Tuning a minibinder against carbon monoxide dehydrogenase

The starting design is a 73-residue minibinder that rests its second and third helices against carbon monoxide dehydrogenase from Bacillales. Every structure and binding effect here is computed, not measured.

Target: MIIENKFEVIAKQEDVWAFLMDTQTLAGCLPGCEEVNDLGDGVYQAVAVVKIAFMKLKFNLNVQITDMNPPQELLSEVDGKPMSLVGQLKVKARMNLNRVEEAATEIHYHMDMSLTGKLGSLGQSAFRSKATEMGTEFAENIRKSLELSSSAKG

Starting binder: NLAAIAARLYAQFEGIKEFFLREKAAGEETRDELVQKVIKMMEKIAKEAEKAGLEDVLEDLTDQFADFLYENQ

A model of the two together, with the target as the first chain:
Amino acid sequence: MIIENKFEVIAKQEDVWAFLMDTQTLAGCLPGCEEVNDLGDGVYQAVAVVKIAFMKLKFNLNVQITDMNPPQELLSEVDGKPMSLVGQLKVKARMNLNRVEEAATEIHYHMDMSLTGKLGSLGQSAFRSKATEMGTEFAENIRKSLELSSSAKG
Amino acid sequence: NLAAIAARLYAQFEGIKEFFLREKAAGEETRDELVQKVIKMMEKIAKEAEKAGLEDVLEDLTDQFADFLYENQ
């Protein structure tokens, strides 16, 4: 299933890119993310806790950055396993930055998500709804962080 | 009285499984629509289990629910 969105932030493209490269700060923007460990070479391990319908699920996430065109494009792959259910989450993610004004940048993200096993049997609607909600919150947290930094400087 | 509450929650879960199988056989809804209906019914059970402090019961029912849906695709 595809989750896609565009949003603008009041920040220079170079500052947005630097923010995205700060893994600890970026992870703080993702709802439910509790741990991030940098394993080197664009590989990360993370733990995320999310509530999907009535179920509180804890995921072990392996994140691989697969390509980069600074300061414009970031590609990554996520492999997630819930701790309490048999299944797997796979995400192919792309993020593109476009300068729209001197100090305004458009962020476009595209995620191709697939779920398998008992996890997948819960149907697409619950996961699509949750992924959309989390994506909206992630975008808002990124925007707030970047715009607060810009305001403090200026 | 926790045992009585737990027994009622398991009985409600059995009713949800029976509802799912009956509606699936009727064939009037997509699987995703039916799954979302039974998820909403399970939310009511989950809330009651949480209020009673029956975390073990909720975990067990969650596992059984996922197994049931997987076995009845």

Residues belong to the binder unless marked as the target's. On helix 2, R31, D32 and Q36 hydrogen-bond to the target backbone between S121 and S125. M42, E43 and A46 join T62 and F65 of helix 3 around target F54, a loop residue. V35 and L69 touch target L122, D67 forms a salt bridge with target K118, and Y70 lies against target G117, K118 and S121.

The D32→T/A46→S/A66→Y variant is predicted to bind less tightly than the starting design, which remains the running best. It cannot be placed reliably on the target, so contacts offer no explanation, although it does replace the hydrogen-bonding D32.

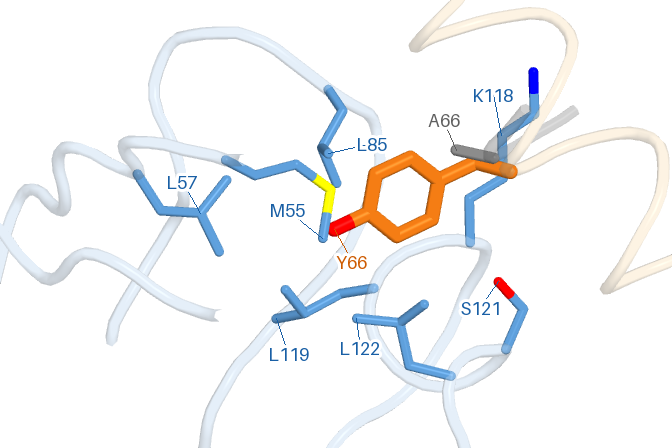
A66→Y near target M55, L85 and K118, with the old side chain gray, the new one orange and target residues blue. Throughout, dashed lines are the polar contacts of just the one model drawn; some don't hold up in repeat predictions, and the text doesn't count them.

The modelled interaction suffers with L58→I/F65→P. Again the bound structure is uncertain, but proline removes a ring that lay against target F54 and may distort helix 3.

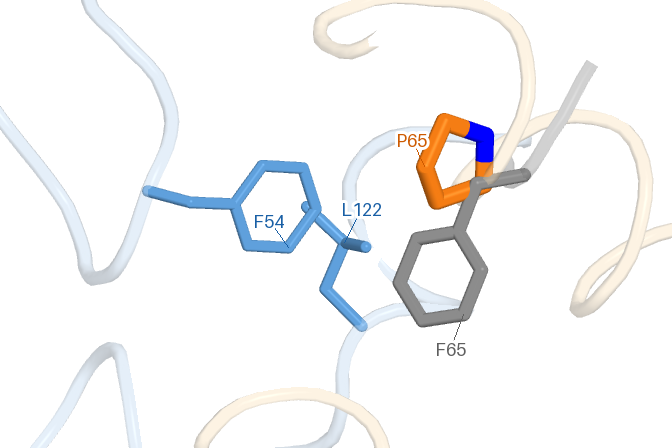
F65→P beside target F54 and L122.

The computed verdict on A11→S/A66→I is improved binding. Position 11 on helix 1 makes no lasting target contact either way. A66 only grazed the target, whereas I66 settles against target M55, L85 and K118, probably filling a largely nonpolar space. Both mutations carry forward.

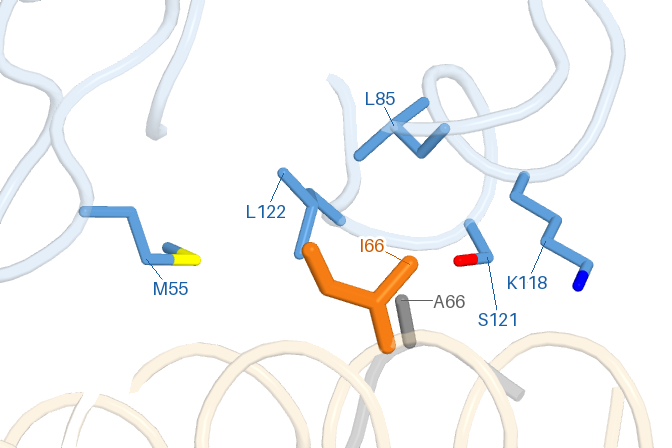
A66→I among target M55, L85 and K118.

Relative to the running best, I66→Q/D67→Q is expected to bind worse. Q66 keeps target M55 but loses target L85 and K118, while Q67 trades the salt bridge to that lysine for a hydrogen bond. Either lost packing or lost charge could matter.

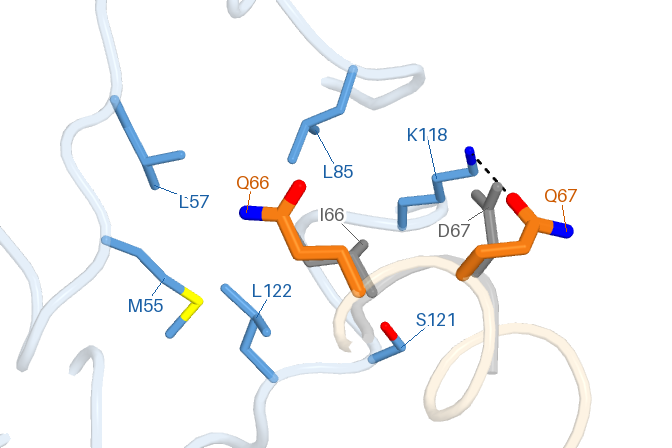
I66→Q/D67→Q with target M55, L85 and K118.

The D32→S/A46→F/F65→W variant is predicted to bind far less tightly. Both larger side chains still meet target F54, but S32 loses the aspartate's hydrogen bonds to target Q124 and S125. V35 and Q36 lose contacts too, suggesting that this end of helix 2 comes loose.

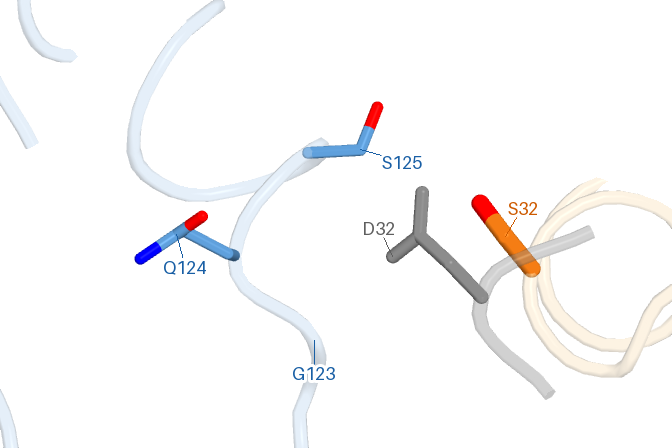
D32→S beside target G123, Q124 and S125.

The modelled interaction weakens with D63→H/L69→K. Both positions, previously little engaged, gain hydrogen bonds: H63 to target S84 and K69 to the backbone of target S121. However, R31 and D32 lose theirs to the target backbone, which may outweigh the gains.

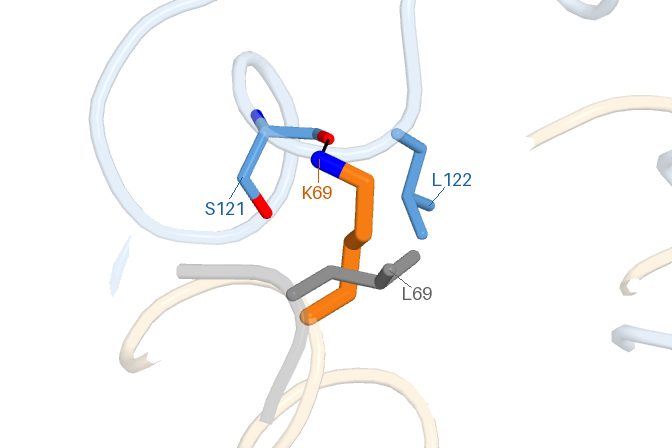
L69→K beside target S121 and L122.

For L58→Y/Y70→F, the computed verdict is reduced binding. Y58 hydrogen-bonds to the backbone of target F54, a residue the leucine only brushed, and F70 keeps the tyrosine's packing partners. The contacts do not explain the decline.

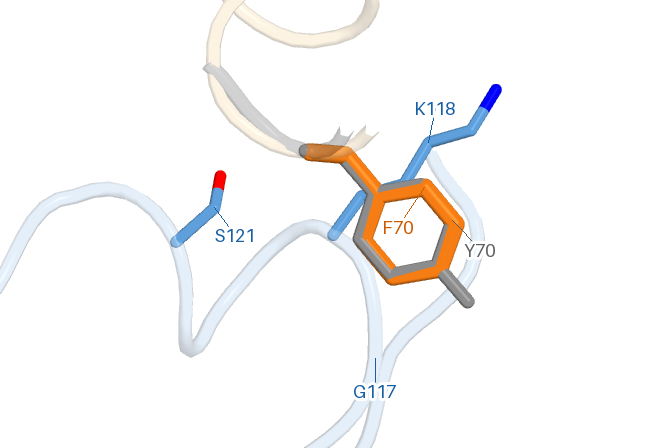
Y70→F against target G117, K118 and S121.

Compared with the running best, M42→V/L69→V is expected to bind better. V42 retains target F54, and V69 rests on target S121, which the leucine merely skimmed. F65 also gains target M55, so the smaller side chains may let the helices seat more closely. Both mutations are kept.

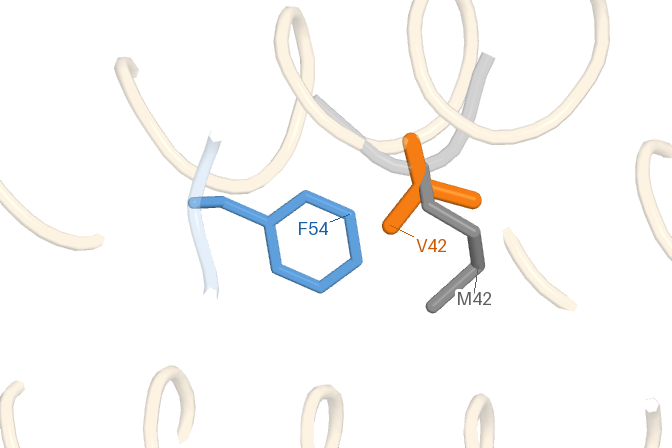
M42→V next to target F54.

The D32→Y/E43→K variant binds far less tightly in the prediction. Position 43 shifts from target A53 to target F54, and Y32 forfeits the hydrogen bonds to target Q124 and S125. As with S32, V35 and Q36 let go, hinting that aspartate's compact carboxylate anchors this region.

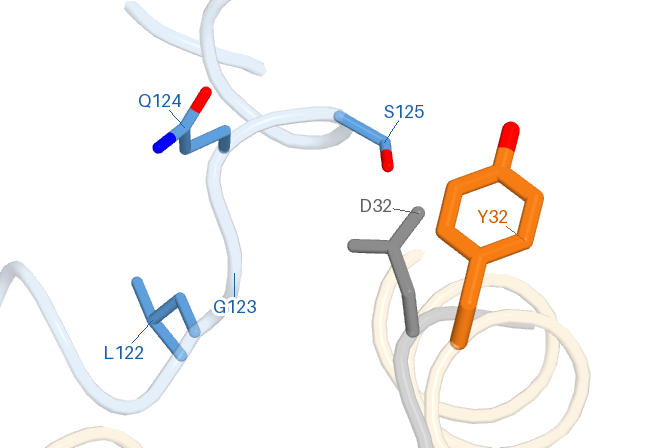
D32→Y near target L122, Q124 and S125.

The modelled interaction suffers greatly with V42→L/F65→I. L42 still meets target F54, but I65 hardly reaches the surface where the phenylalanine covered target F54, M55 and L122. Losing that broad ring is the likelier cause.

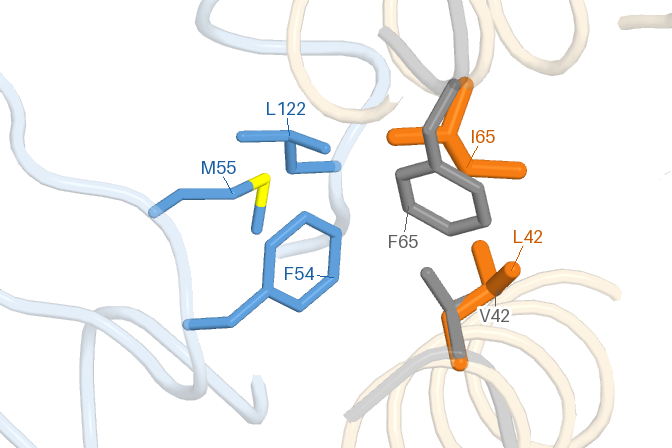
V42→L/F65→I with target F54, M55 and L122.

The predicted verdict on E29→L/Q36→M/D63→M is improved binding. Loop position 29 still has no stable target contact. M36 gives up a hydrogen bond to the target backbone but stays against target S125 and A126, while M63 reaches target S84 and L85, which the aspartate left unused. Elsewhere, E50 pairs with target K51 and L61 meets target F54, though R31 and D32 each shed a hydrogen bond. Wider nonpolar coverage plausibly helps, and all three mutations carry forward.

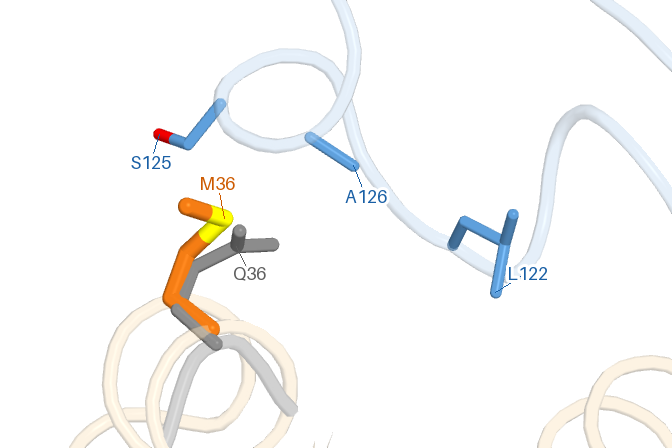
Q36→M beside target L122, S125 and A126.

Relative to this running best, L61→Y/V69→A is expected to bind worse. Y61 touches target F54 as the leucine did, but alanine seems too short to maintain the valine's hold on target L122.

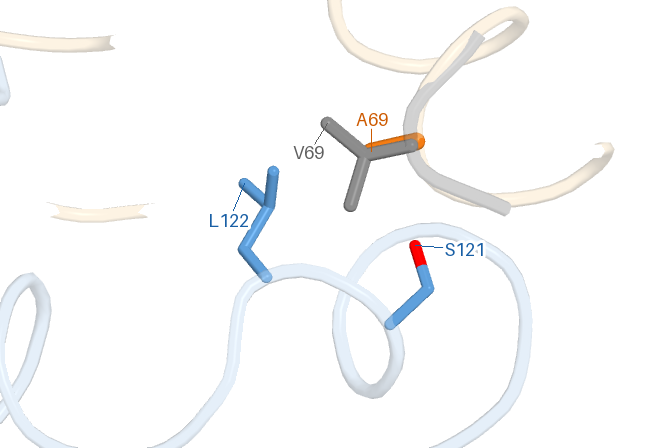
V69→A near target S121 and L122.

The T62→V/M63→D/I66→F variant is predicted to bind less tightly. V62 adds target F54 to its partners and F66 adds target L57, yet D63 abandons target S84 and L85. That fits a useful role for M63, though the other mutations may share the blame.

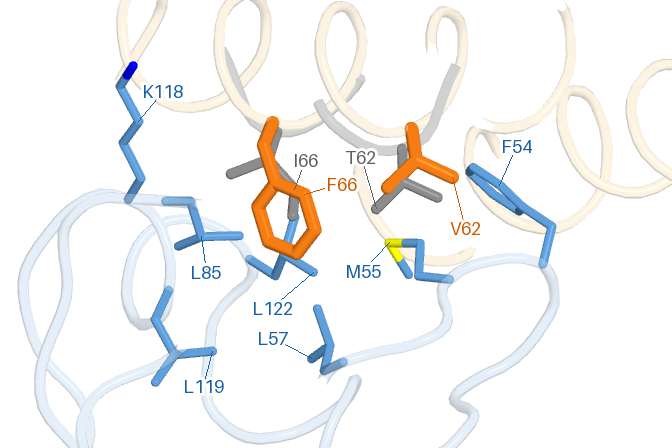
T62→V/I66→F among target F54, M55, L57 and L85.

The computed interaction suffers with M36→L/I66→L/Y70→W. L36 and W70 keep their predecessors' partners, while L66 exchanges target K118 for target L119. I39, L61 and M63 each lose a contact, suggesting that shape matters even when the chemistry is similar.

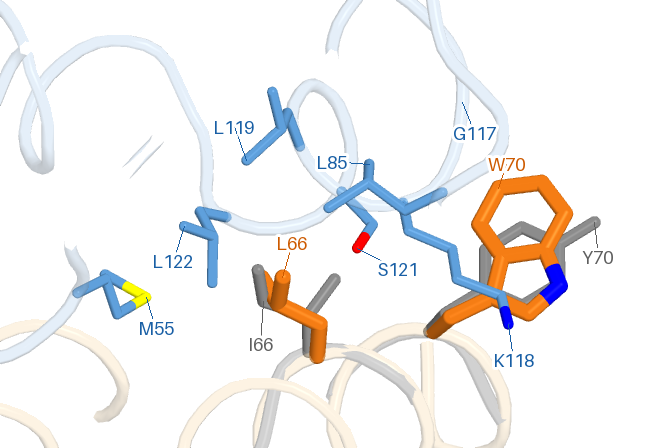
I66→L/Y70→W with target M55, K118, L119 and S121.

For E50→W/I66→E, the modelled verdict is sharply reduced binding. W50 cannot keep the salt bridge to target K51, and E66 loses target K118 and L122. It also puts a charge against nonpolar target M55 and L85, where shedding water is probably costly.

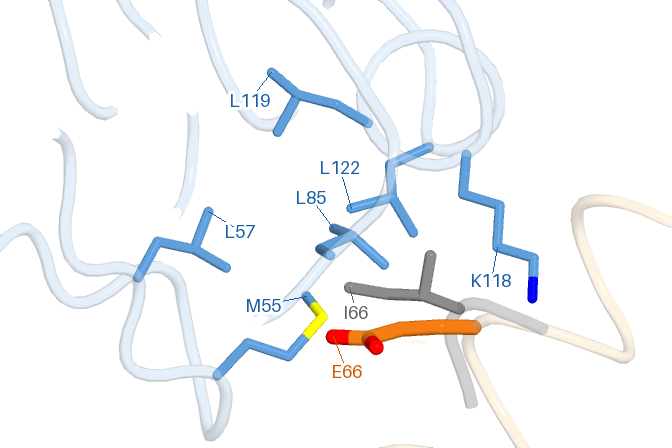
I66→E among target M55, L85, K118 and L122.

Against the running best, M36→N/T62→V is expected to bind much worse. V62 again adds target F54, but the short, polar N36 loses the methionine's packing against target S125 and A126. Contacts from I39, E50 and L61 also disappear, perhaps compounding the loss.

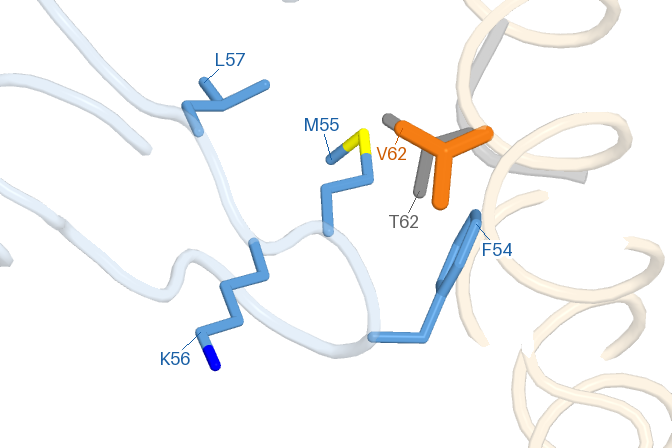
T62→V beside target F54 and M55.

The I39→W/Y70→S variant is predicted to bind far less tightly. Where I39 touched target M55, W39 spreads across target I52 through M55, L122 and A126, while S70 loses target G117 and S121. The tryptophan may crowd the interface, or the tyrosine ring may be missed.

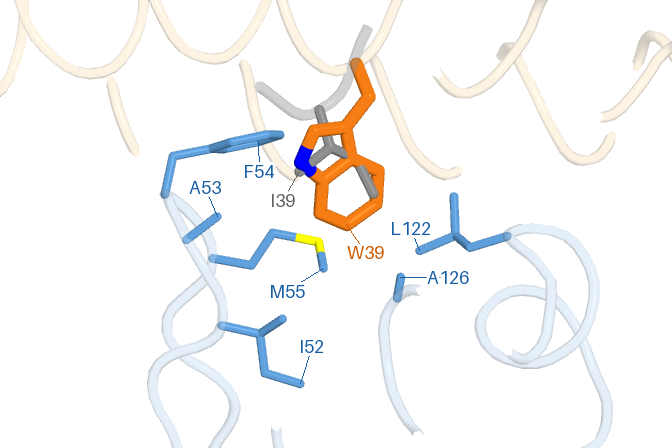
I39→W among target I52, F54, M55, L122 and A126.

The modelled interaction suffers badly with V35→W/M36→A. No dependable bound structure emerges, so crowding at target L122, the valine's partner, and lost methionine packing at target S125 and A126 are only guesses.

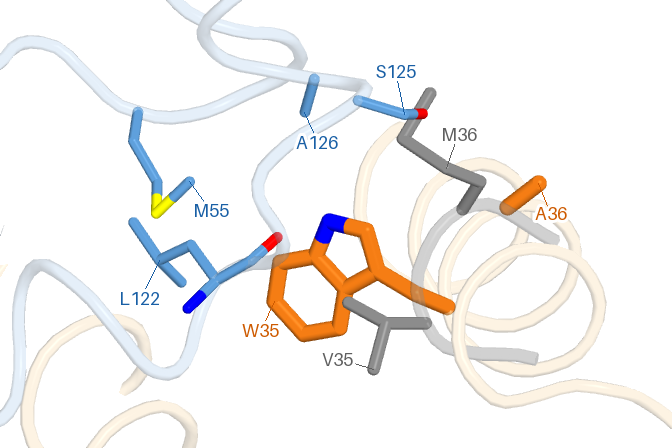
V35→W/M36→A near target L122, S125 and A126.

The computed verdict on V42→M/T62→V is reduced binding. M42 keeps target F54 and V62 gains it, but I39 and F65 lose target M55. L61 also loses target F54, as in every variant carrying V62, so this valine may disturb neighboring packing, although it is never tested alone.

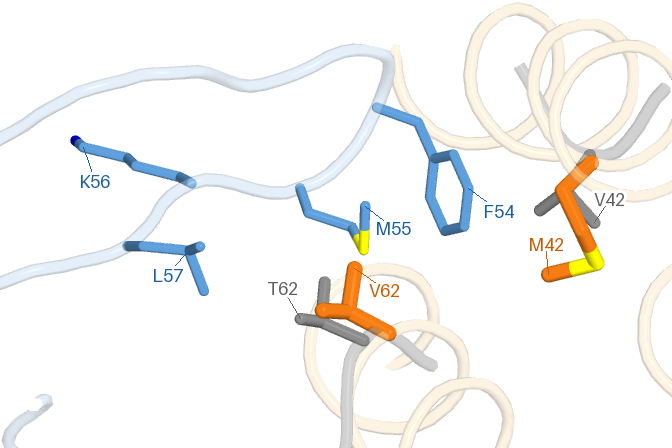
V42→M/T62→V beside target F54 and M55.

The best design overall carries A11→S/E29→L/Q36→M/M42→V/D63→M/A66→I/L69→V and is predicted to bind far better than the start.

Final binder: NLAAIAARLYSQFEGIKEFFLREKAAGELTRDELVMKVIKMVEKIAKEAEKAGLEDVLEDLTMQFIDFVYENQ

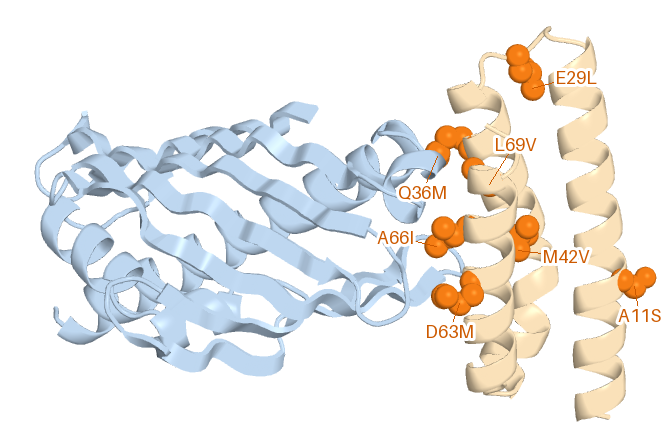
The final complex, with the target pale blue, the binder pale orange and side chains that differ from the start as orange spheres.

The predictions favor a closely fitted nonpolar face over target F54, M55, L85 and L122, though mutations came in groups and individual roles are inferred. On helix 3, that means leucine at 61, methionine at 63, phenylalanine at 65, isoleucine at 66 and valine at 69, with T62 and Y70 retained. On helix 2, it means compact V35, I39 and V42, with a long, flexible methionine at 36. Acidic side chains supply the polar links: D32 to target S125, E50 to target K51 and D67 to target K118. The predictions disfavor replacing D32 or F65, putting polar or aromatic residues at 66, shortening 36, and adding bulk merely to touch more of the target.